The target was Altered inheritance of mitochondria protein 1, from Hypocreales.

Target sequence: MLSAIYRPRTLLLTRRAPIPPPRRPYTAPPRPQPSPPETPSMSPAEESIAERLRRVLHPTELLVRDVSGGCGSMYAIDIASPAFRGASILKQQRMVNAALGDVMRGWHGLQLNTRVSE

Starting minibinder: QLIIELIEVNKDMFVFLVRRKKGSPPEVYSFKPSKEDLYLKGFSSEEKEKYYRYYRKKIIEMYKKQNQ

Computed backbone of the complex, before any changes:
């Protein structure tokens, strides 16, 4: 009965790479950033509008953007302020208009989002 | 299916309340027609209809661009 002599396992055929488990340390995986860093270099006009709104309405969130392609004739404003507390949407819009005053004189339009903030 | 409602016409502005759908948070759009004669009196019924149609279409176009 020819017993299989001890055959050296060329087990090495299957190269075992015990060293590199392809595991990165579980340092925080990079999360996909949902939004690009919006660091708009605000134009002087946008900044002037924002500063006026900050002084009058003391917002907790404020974004001012020229949406007329740089012509300065239409703006989008997103503003959250405790000053809007108890005010209807229409009153909030009137409060923003009053704060802007003559700044709006040459504008063709305004897209406005207002919210009450705490 | 935008919901567009003209909520105020004052001396020089048309003010719209716009929602993307019923129950959505509203946005306010204000538009100033050309400044000729606007400071003296309000808009006639025909002028209100004309500017209402014009600005309503403009709002729809602006929302379509946002969806691209």
């Amino acid at each position: 009965m020819l017993s299989a002599i001890y055959r050296p396992r060329t087990l090495l055929l299957t190269r075992r790479a015990p060293i590199p488990p392809p595991r990165r340390p579980y340092t925080a995986p990079p999360r996909p950033q949902p939004s690009p860093p919006e660091t708009p270099s605000m134009s002087p006009a946008e900044e002037s509008i924002a500063e006026r709104l900050r002084r009058v309405l003391h917002p907790t969130e404020l974004l001012v953007r020229d949406v007329s392609g740089g012509c300065g004739s239409m703006y989008a404003i997103d503003i959250a302020s405790p000053a809007f507390r108890g005010a209807s949407i229409l009153k909030q819009q009137r409060m923003v208009n009053a704060a802007l005053g003559d700044v709006m004189r040459g504008w063709h339009g305004l897209q406005l989002n207002t919210r009450v903030s705490e | 299916q935008l919901i567009i409602e003209l909520i105020e016409v004052n001396k020089d502005m048309f003010v719209f309340l716009v929602r993307r759908k019923k129950g959505s948070p509203p946005e306010v759009y204000s538009f100033k027609p050309s400044k000729e004669d606007l400071y003296l009196k309000g808009f006639s019924s025909e002028e209100k209809e004309k500017y209402y149609r014009y600005y309503r279409k403009k709002i729809i176009e602006m929302y379509k661009k946002q969806n691209q």

All structures and outcomes here were computed, so every statement about binding is a prediction and not a measurement.

The first mutant of the binder had glutamate in place of Ser30 and phenylalanine in place of Tyr55, and the modelled interaction got stronger. Position 30, on the binder's third strand, kept its hydrogen bonds to the target's Gln93 and the Leu110 backbone. The longer glutamate also reached Asn97 and packed against Gln93 and Leu110, a plausible source of the gain. Position 55 made no steady contact, and binder Glu8 stopped packing against target Leu90. This mutant became the parent.

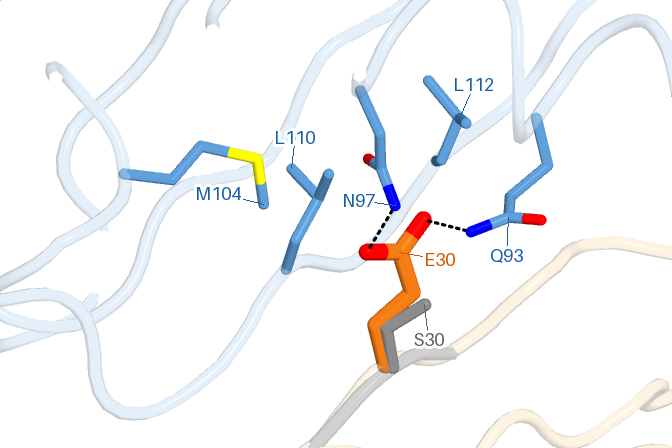
Glutamate in place of Ser30 near target Gln93, Asn97 and Leu110, with the old side chain gray, the new one orange and target residues blue. In every panel, a dashed line is a polar contact in that particular model; the text goes by what most predictions agree on, which may be fewer bonds.

Phenylalanine in place of Met13, with glutamate in place of Phe31, was computed to be very unfavorable. No reliable pose emerged. Met13 had only grazed the target's Asn97, whereas Phe31 had rested on its Met74, so a charge may have spoiled a hydrophobic contact.

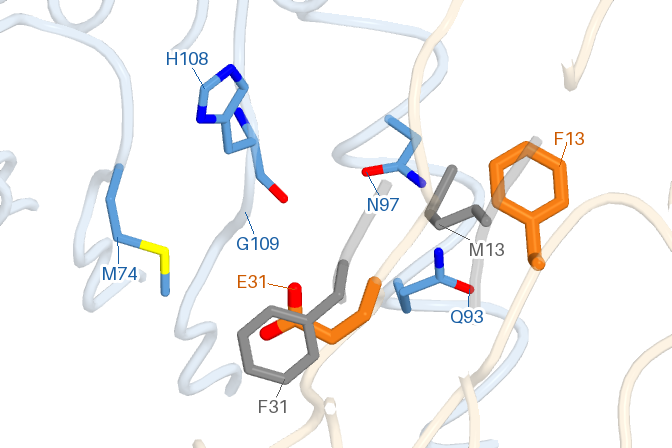
Phenylalanine and glutamate in place of Met13 and Phe31, overlaid on the parent's pose near target Met74 and Asn97.

With arginine in place of Lys32 and glutamate in place of Lys58, the design was expected to be a stronger binder. Loop position 32 kept its backbone bond to target His108 but lost a hydrogen bond to the Met104 backbone. Glu58, on the binder's second helix, newly hydrogen-bonded and packed with His108, and binder Phe31 joined it there. Enclosing that histidine probably helped, and both swaps were carried forward.

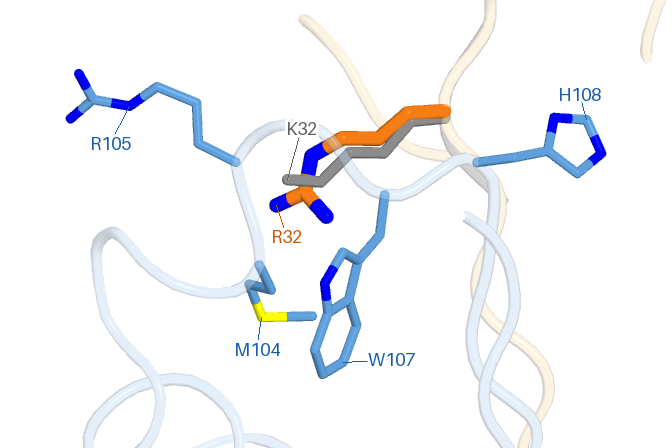
Arginine in place of Lys32, beside target Met104 and His108.

Threonine in place of Val15 and valine in place of Leu38 made the modelled interaction weaker. Position 15 brushed target Gln93 before and after, and position 38 had no steady contact, so the contacts did not explain the loss.

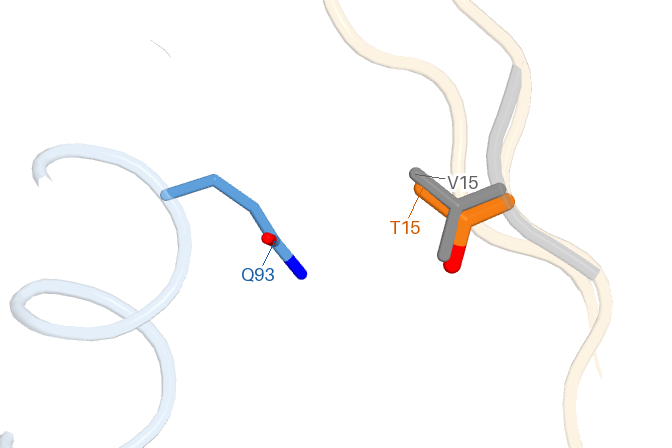
Threonine in place of Val15, near target Gln93.

Next came aspartate in place of both Ile7 and Glu30, and the expected result was a much weaker binder. It had no dependable pose. Ile7, on the first strand, had packed against target Leu90, an unwelcoming neighbor for a charge, while the shorter acid at 30 might have fitted less snugly. Either could have contributed.

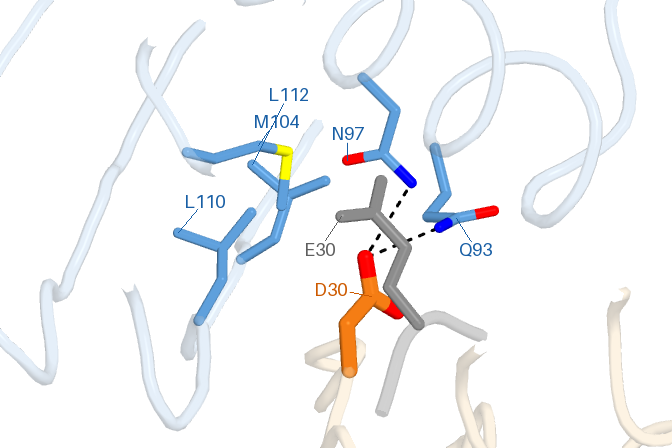
Aspartate in place of Glu30, near target Gln93, Asn97 and Leu110.

Leucine in place of Glu30, with lysine in place of Arg32, left the modelled interaction about unchanged. Leucine gave up the hydrogen bonds to target Gln93 and Asn97 but packed against Leu110 and Leu112, while lysine leaned on Trp107. Binder Met62 and Gln66 lost touch with target Gln111. Hydrophobic packing apparently offset the losses, and the parent stayed.

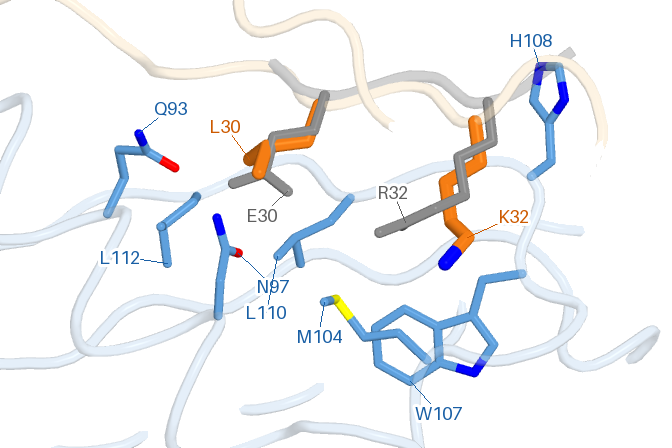
Leucine and lysine in place of Glu30 and Arg32, near target Trp107, Leu110 and Leu112.

The following mutant combined threonine in place of Val15, aspartate in place of Ser24, serine in place of Glu27 and threonine in place of Ser44. Together they were computed to be favorable. Ser27 hydrogen-bonded to target Asn113, as glutamate had, Thr15 still grazed Gln93, and loop positions 24 and 44 made no steady contact. Binder Glu8 even lost its salt bridge to target Arg94. Nothing here accounted for the gain, but this became the parent.

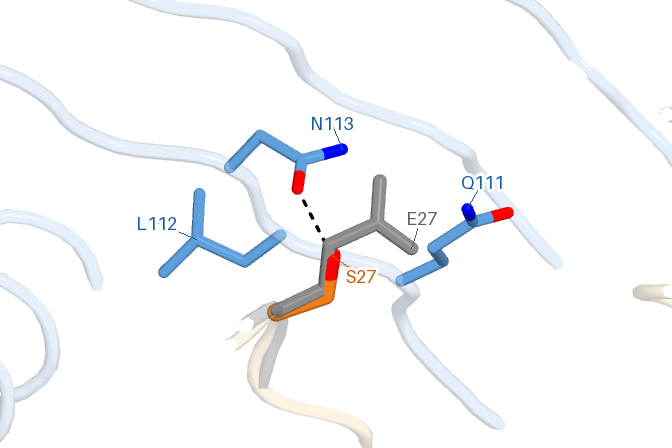
Serine in place of Glu27, beside target Asn113.

When tryptophan went in place of Leu17 and aspartate in place of Gln66, the modelled interaction got far weaker. No convincing pose remained. Tryptophan may have been too bulky where leucine had just skimmed target Leu90, or aspartate too short to keep glutamine's hydrogen bond to target Gln111.

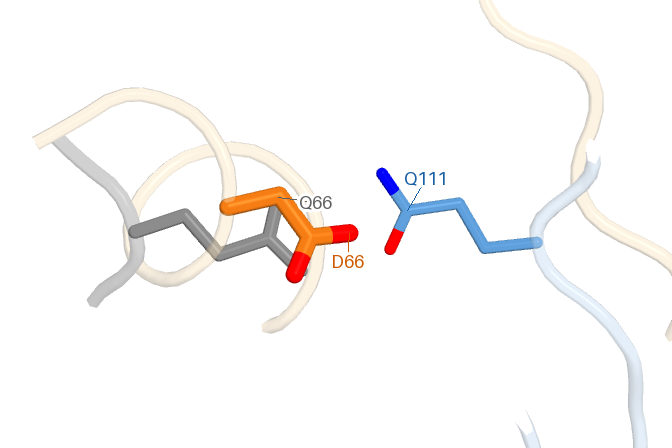
Aspartate in place of Gln66, overlaid on the parent's pose near target Gln111.

Tryptophan in place of Tyr29 and histidine in place of Glu30 were computed to be strongly unfavorable. Trp29 packed against target Met74 and Gln111 but lacked tyrosine's hydrogen bond to Gln111. His30 still bonded to Gln93 but missed Asn97. These losses seemed to outweigh new contacts from binder Met13 to target Met104, and from binder Arg32 to the backbone of target Arg105 and Trp107.

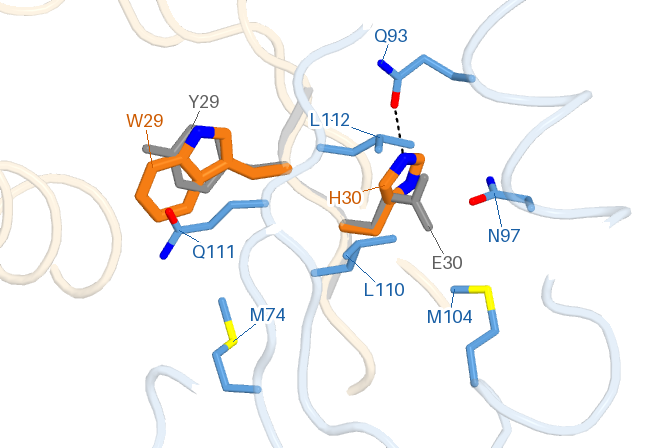
Tryptophan and histidine in place of Tyr29 and Glu30, near target Gln93, Asn97 and Gln111.

The mutant with tyrosine in place of Phe31 and asparagine in place of Arg32 was expected to bind much more weakly. It found no reliable pose. In the current parent, Phe31 lay against target Met74 and His108, and Arg32 reached the Met104 backbone. Perhaps the added hydroxyl did not fit, or asparagine fell short.

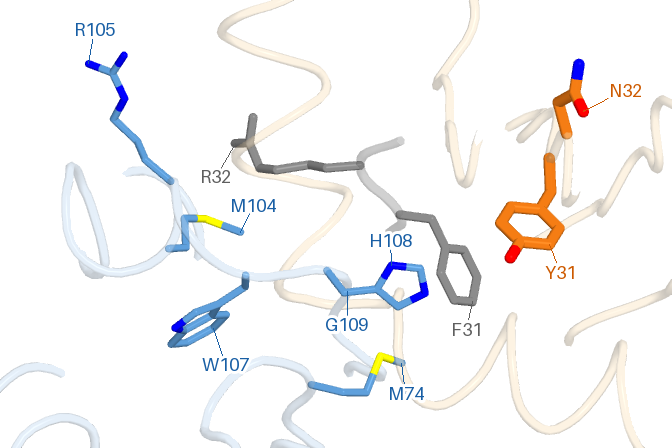
Tyrosine and asparagine in place of Phe31 and Arg32, overlaid on the parent's pose near target Met74, Met104 and His108.

With aspartate in place of Glu30 and valine in place of Arg32, the modelled interaction weakened. Aspartate kept the hydrogen bonds to target Gln93 and Asn97 but lost glutamate's packing, and valine could not bond to the Met104 backbone. Both backbone pairings survived, suggesting that side-chain length mattered.

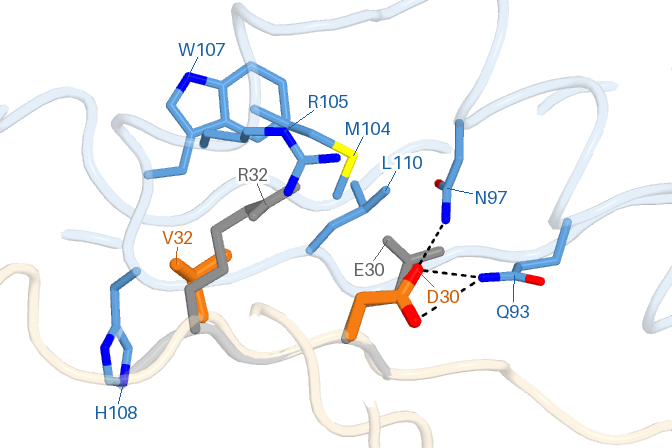
Aspartate and valine in place of Glu30 and Arg32 near target Gln93, Asn97 and Met104, with the parent overlaid on the new pose.

Phenylalanine in place of Glu30, together with serine in place of Arg32, was computed to be highly unfavorable. The pose was uncertain. A phenyl ring could not supply glutamate's hydrogen bonds to target Gln93 and Asn97, and serine probably lacked the reach for Met104.

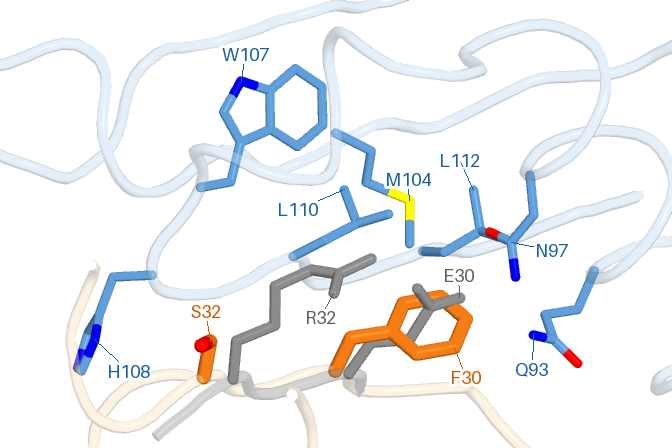
Phenylalanine and serine in place of Glu30 and Arg32, near target Gln93, Asn97 and Met104.

Glutamate in place of Asp37 and leucine in place of Glu47 gave what was expected to be a stronger binder. Neither position, on the first and second helices respectively, had steady target contact before or after. The pose shifted, so the effect may have been indirect. This mutant became the parent.

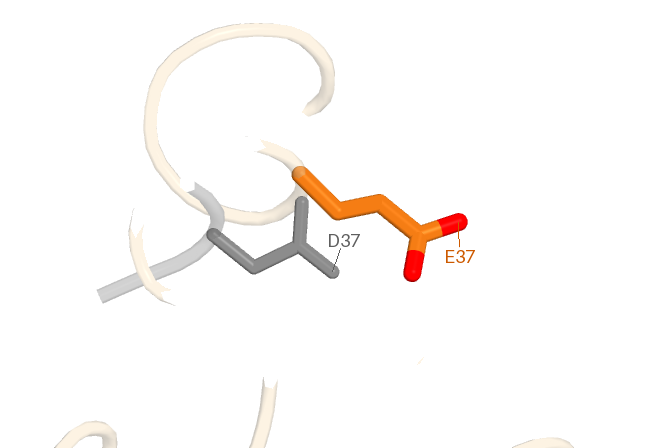
Glutamate in place of Asp37, with no target residue close enough to draw.

Tyrosine in place of both Ser27 and Glu30, lysine in place of Arg32 and serine in place of Thr44 made the modelled interaction much weaker. No dependable pose was found. Large rings may have crowded the third strand, where small and flexible side chains had bonded to target Asn113, Gln93 and Asn97, though no single swap could be blamed.

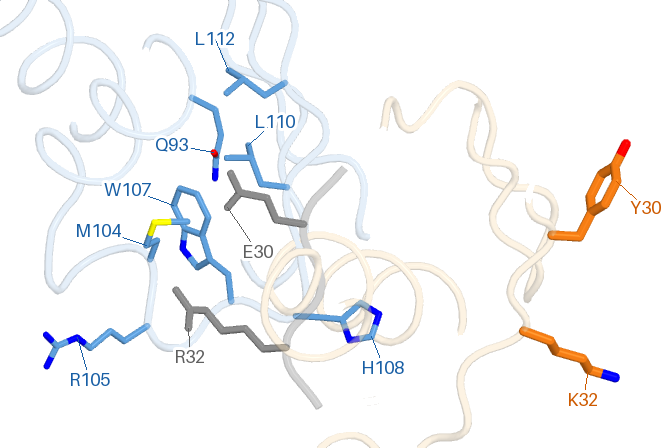
Tyrosine and lysine in place of Glu30 and Arg32, overlaid on the parent's pose near target Gln93, Met104 and Leu110.

For phenylalanine in place of Leu17 and valine in place of Arg32, the computed effect was sharply unfavorable. Phe17 pressed against target Ile89 and Leu90, which leucine had only brushed. Val32 packed on His108 but lost arginine's contacts with Met104 and Arg105. The pose moved, pulling binder Phe31 and Glu58 off target His108, and binder Met62 off target Met74. The new packing apparently came at the expense of the wider fit.

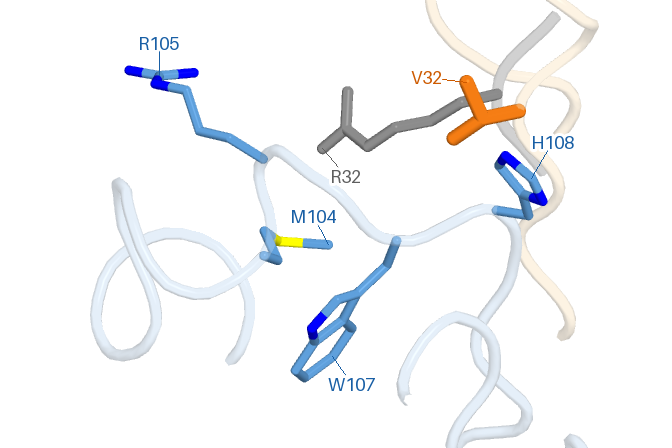
Valine in place of Arg32, near target Met104, Arg105 and His108.

Phenylalanine in place of Glu30, with lysine in place of Arg32, was expected to make a far weaker binder. Lysine bonded to the backbone of target Met104 and Arg105. Phe30 packed against Gln93 and Leu110 but lost the side-chain hydrogen bonds, the pose shifted, and binder Ile7 left target Leu90. Since lysine had been tolerated alongside leucine in an earlier parent, the ring was the likelier cause.

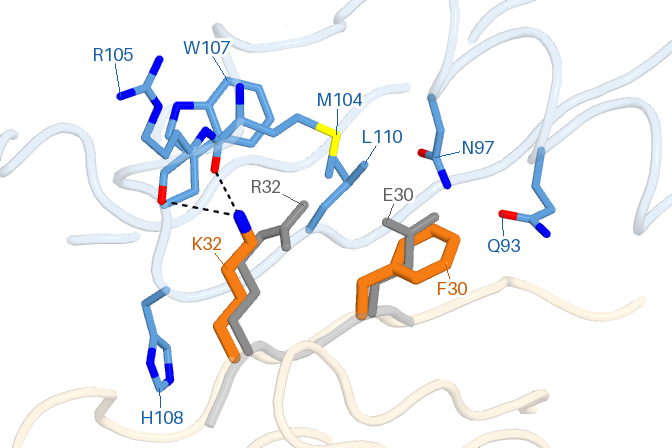
Phenylalanine and lysine in place of Glu30 and Arg32, near target Gln93, Asn97, Met104 and Arg105.

The best design was therefore the parent that had gained Glu37 and Leu47. It also carried Thr15, Asp24, Ser27, Glu30, Arg32, Thr44, Phe55 and Glu58. Its interface was modelled with confidence, and it was expected to bind far more strongly than the starting design.

Final sequence: QLIIELIEVNKDMFTFLVRRKKGDPPSVYEFRPSKEELYLKGFTSELKEKYYRYFRKEIIEMYKKQNQ

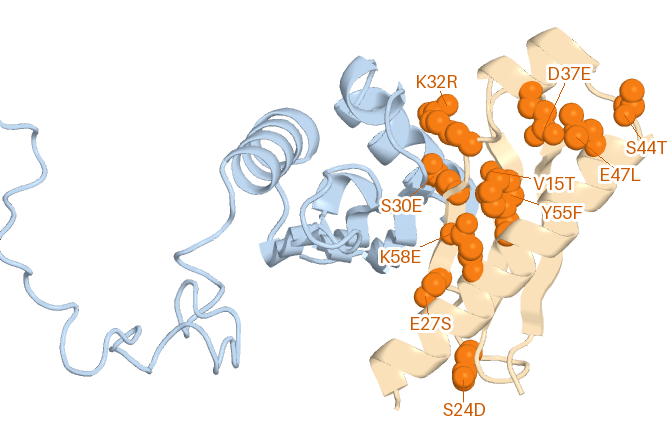
The final complex, with the target pale blue, the binder pale orange and side chains that differed from the start as orange spheres.

Overall, the predictions favored a binder whose third strand and following loop paired backbone to backbone with the target, joining binder positions 28, 30 and 32 to target Leu112, Leu110 and His108. Position 30 suited glutamate, which could both pack and hydrogen-bond to target Gln93 and Asn97, though leucine was tolerated. Position 32 suited a long, basic side chain reaching the target's Met104 backbone.

Around that strand, the favored design set hydrophobic Ile7 and Pro26 against target Leu90 and Ile89, and Phe31 and Met62 against target Met74. Polar Ser27 bonded to target Asn113, and Tyr29 and Gln66 to target Gln111, while Phe31, Phe55 and Glu58 surrounded target His108.

The predictions argued against aromatic rings at binder positions 17 and 30, short side chains at 32, and acids at 7 or 31. Because swaps always came in groups, each of these warnings remained an inference.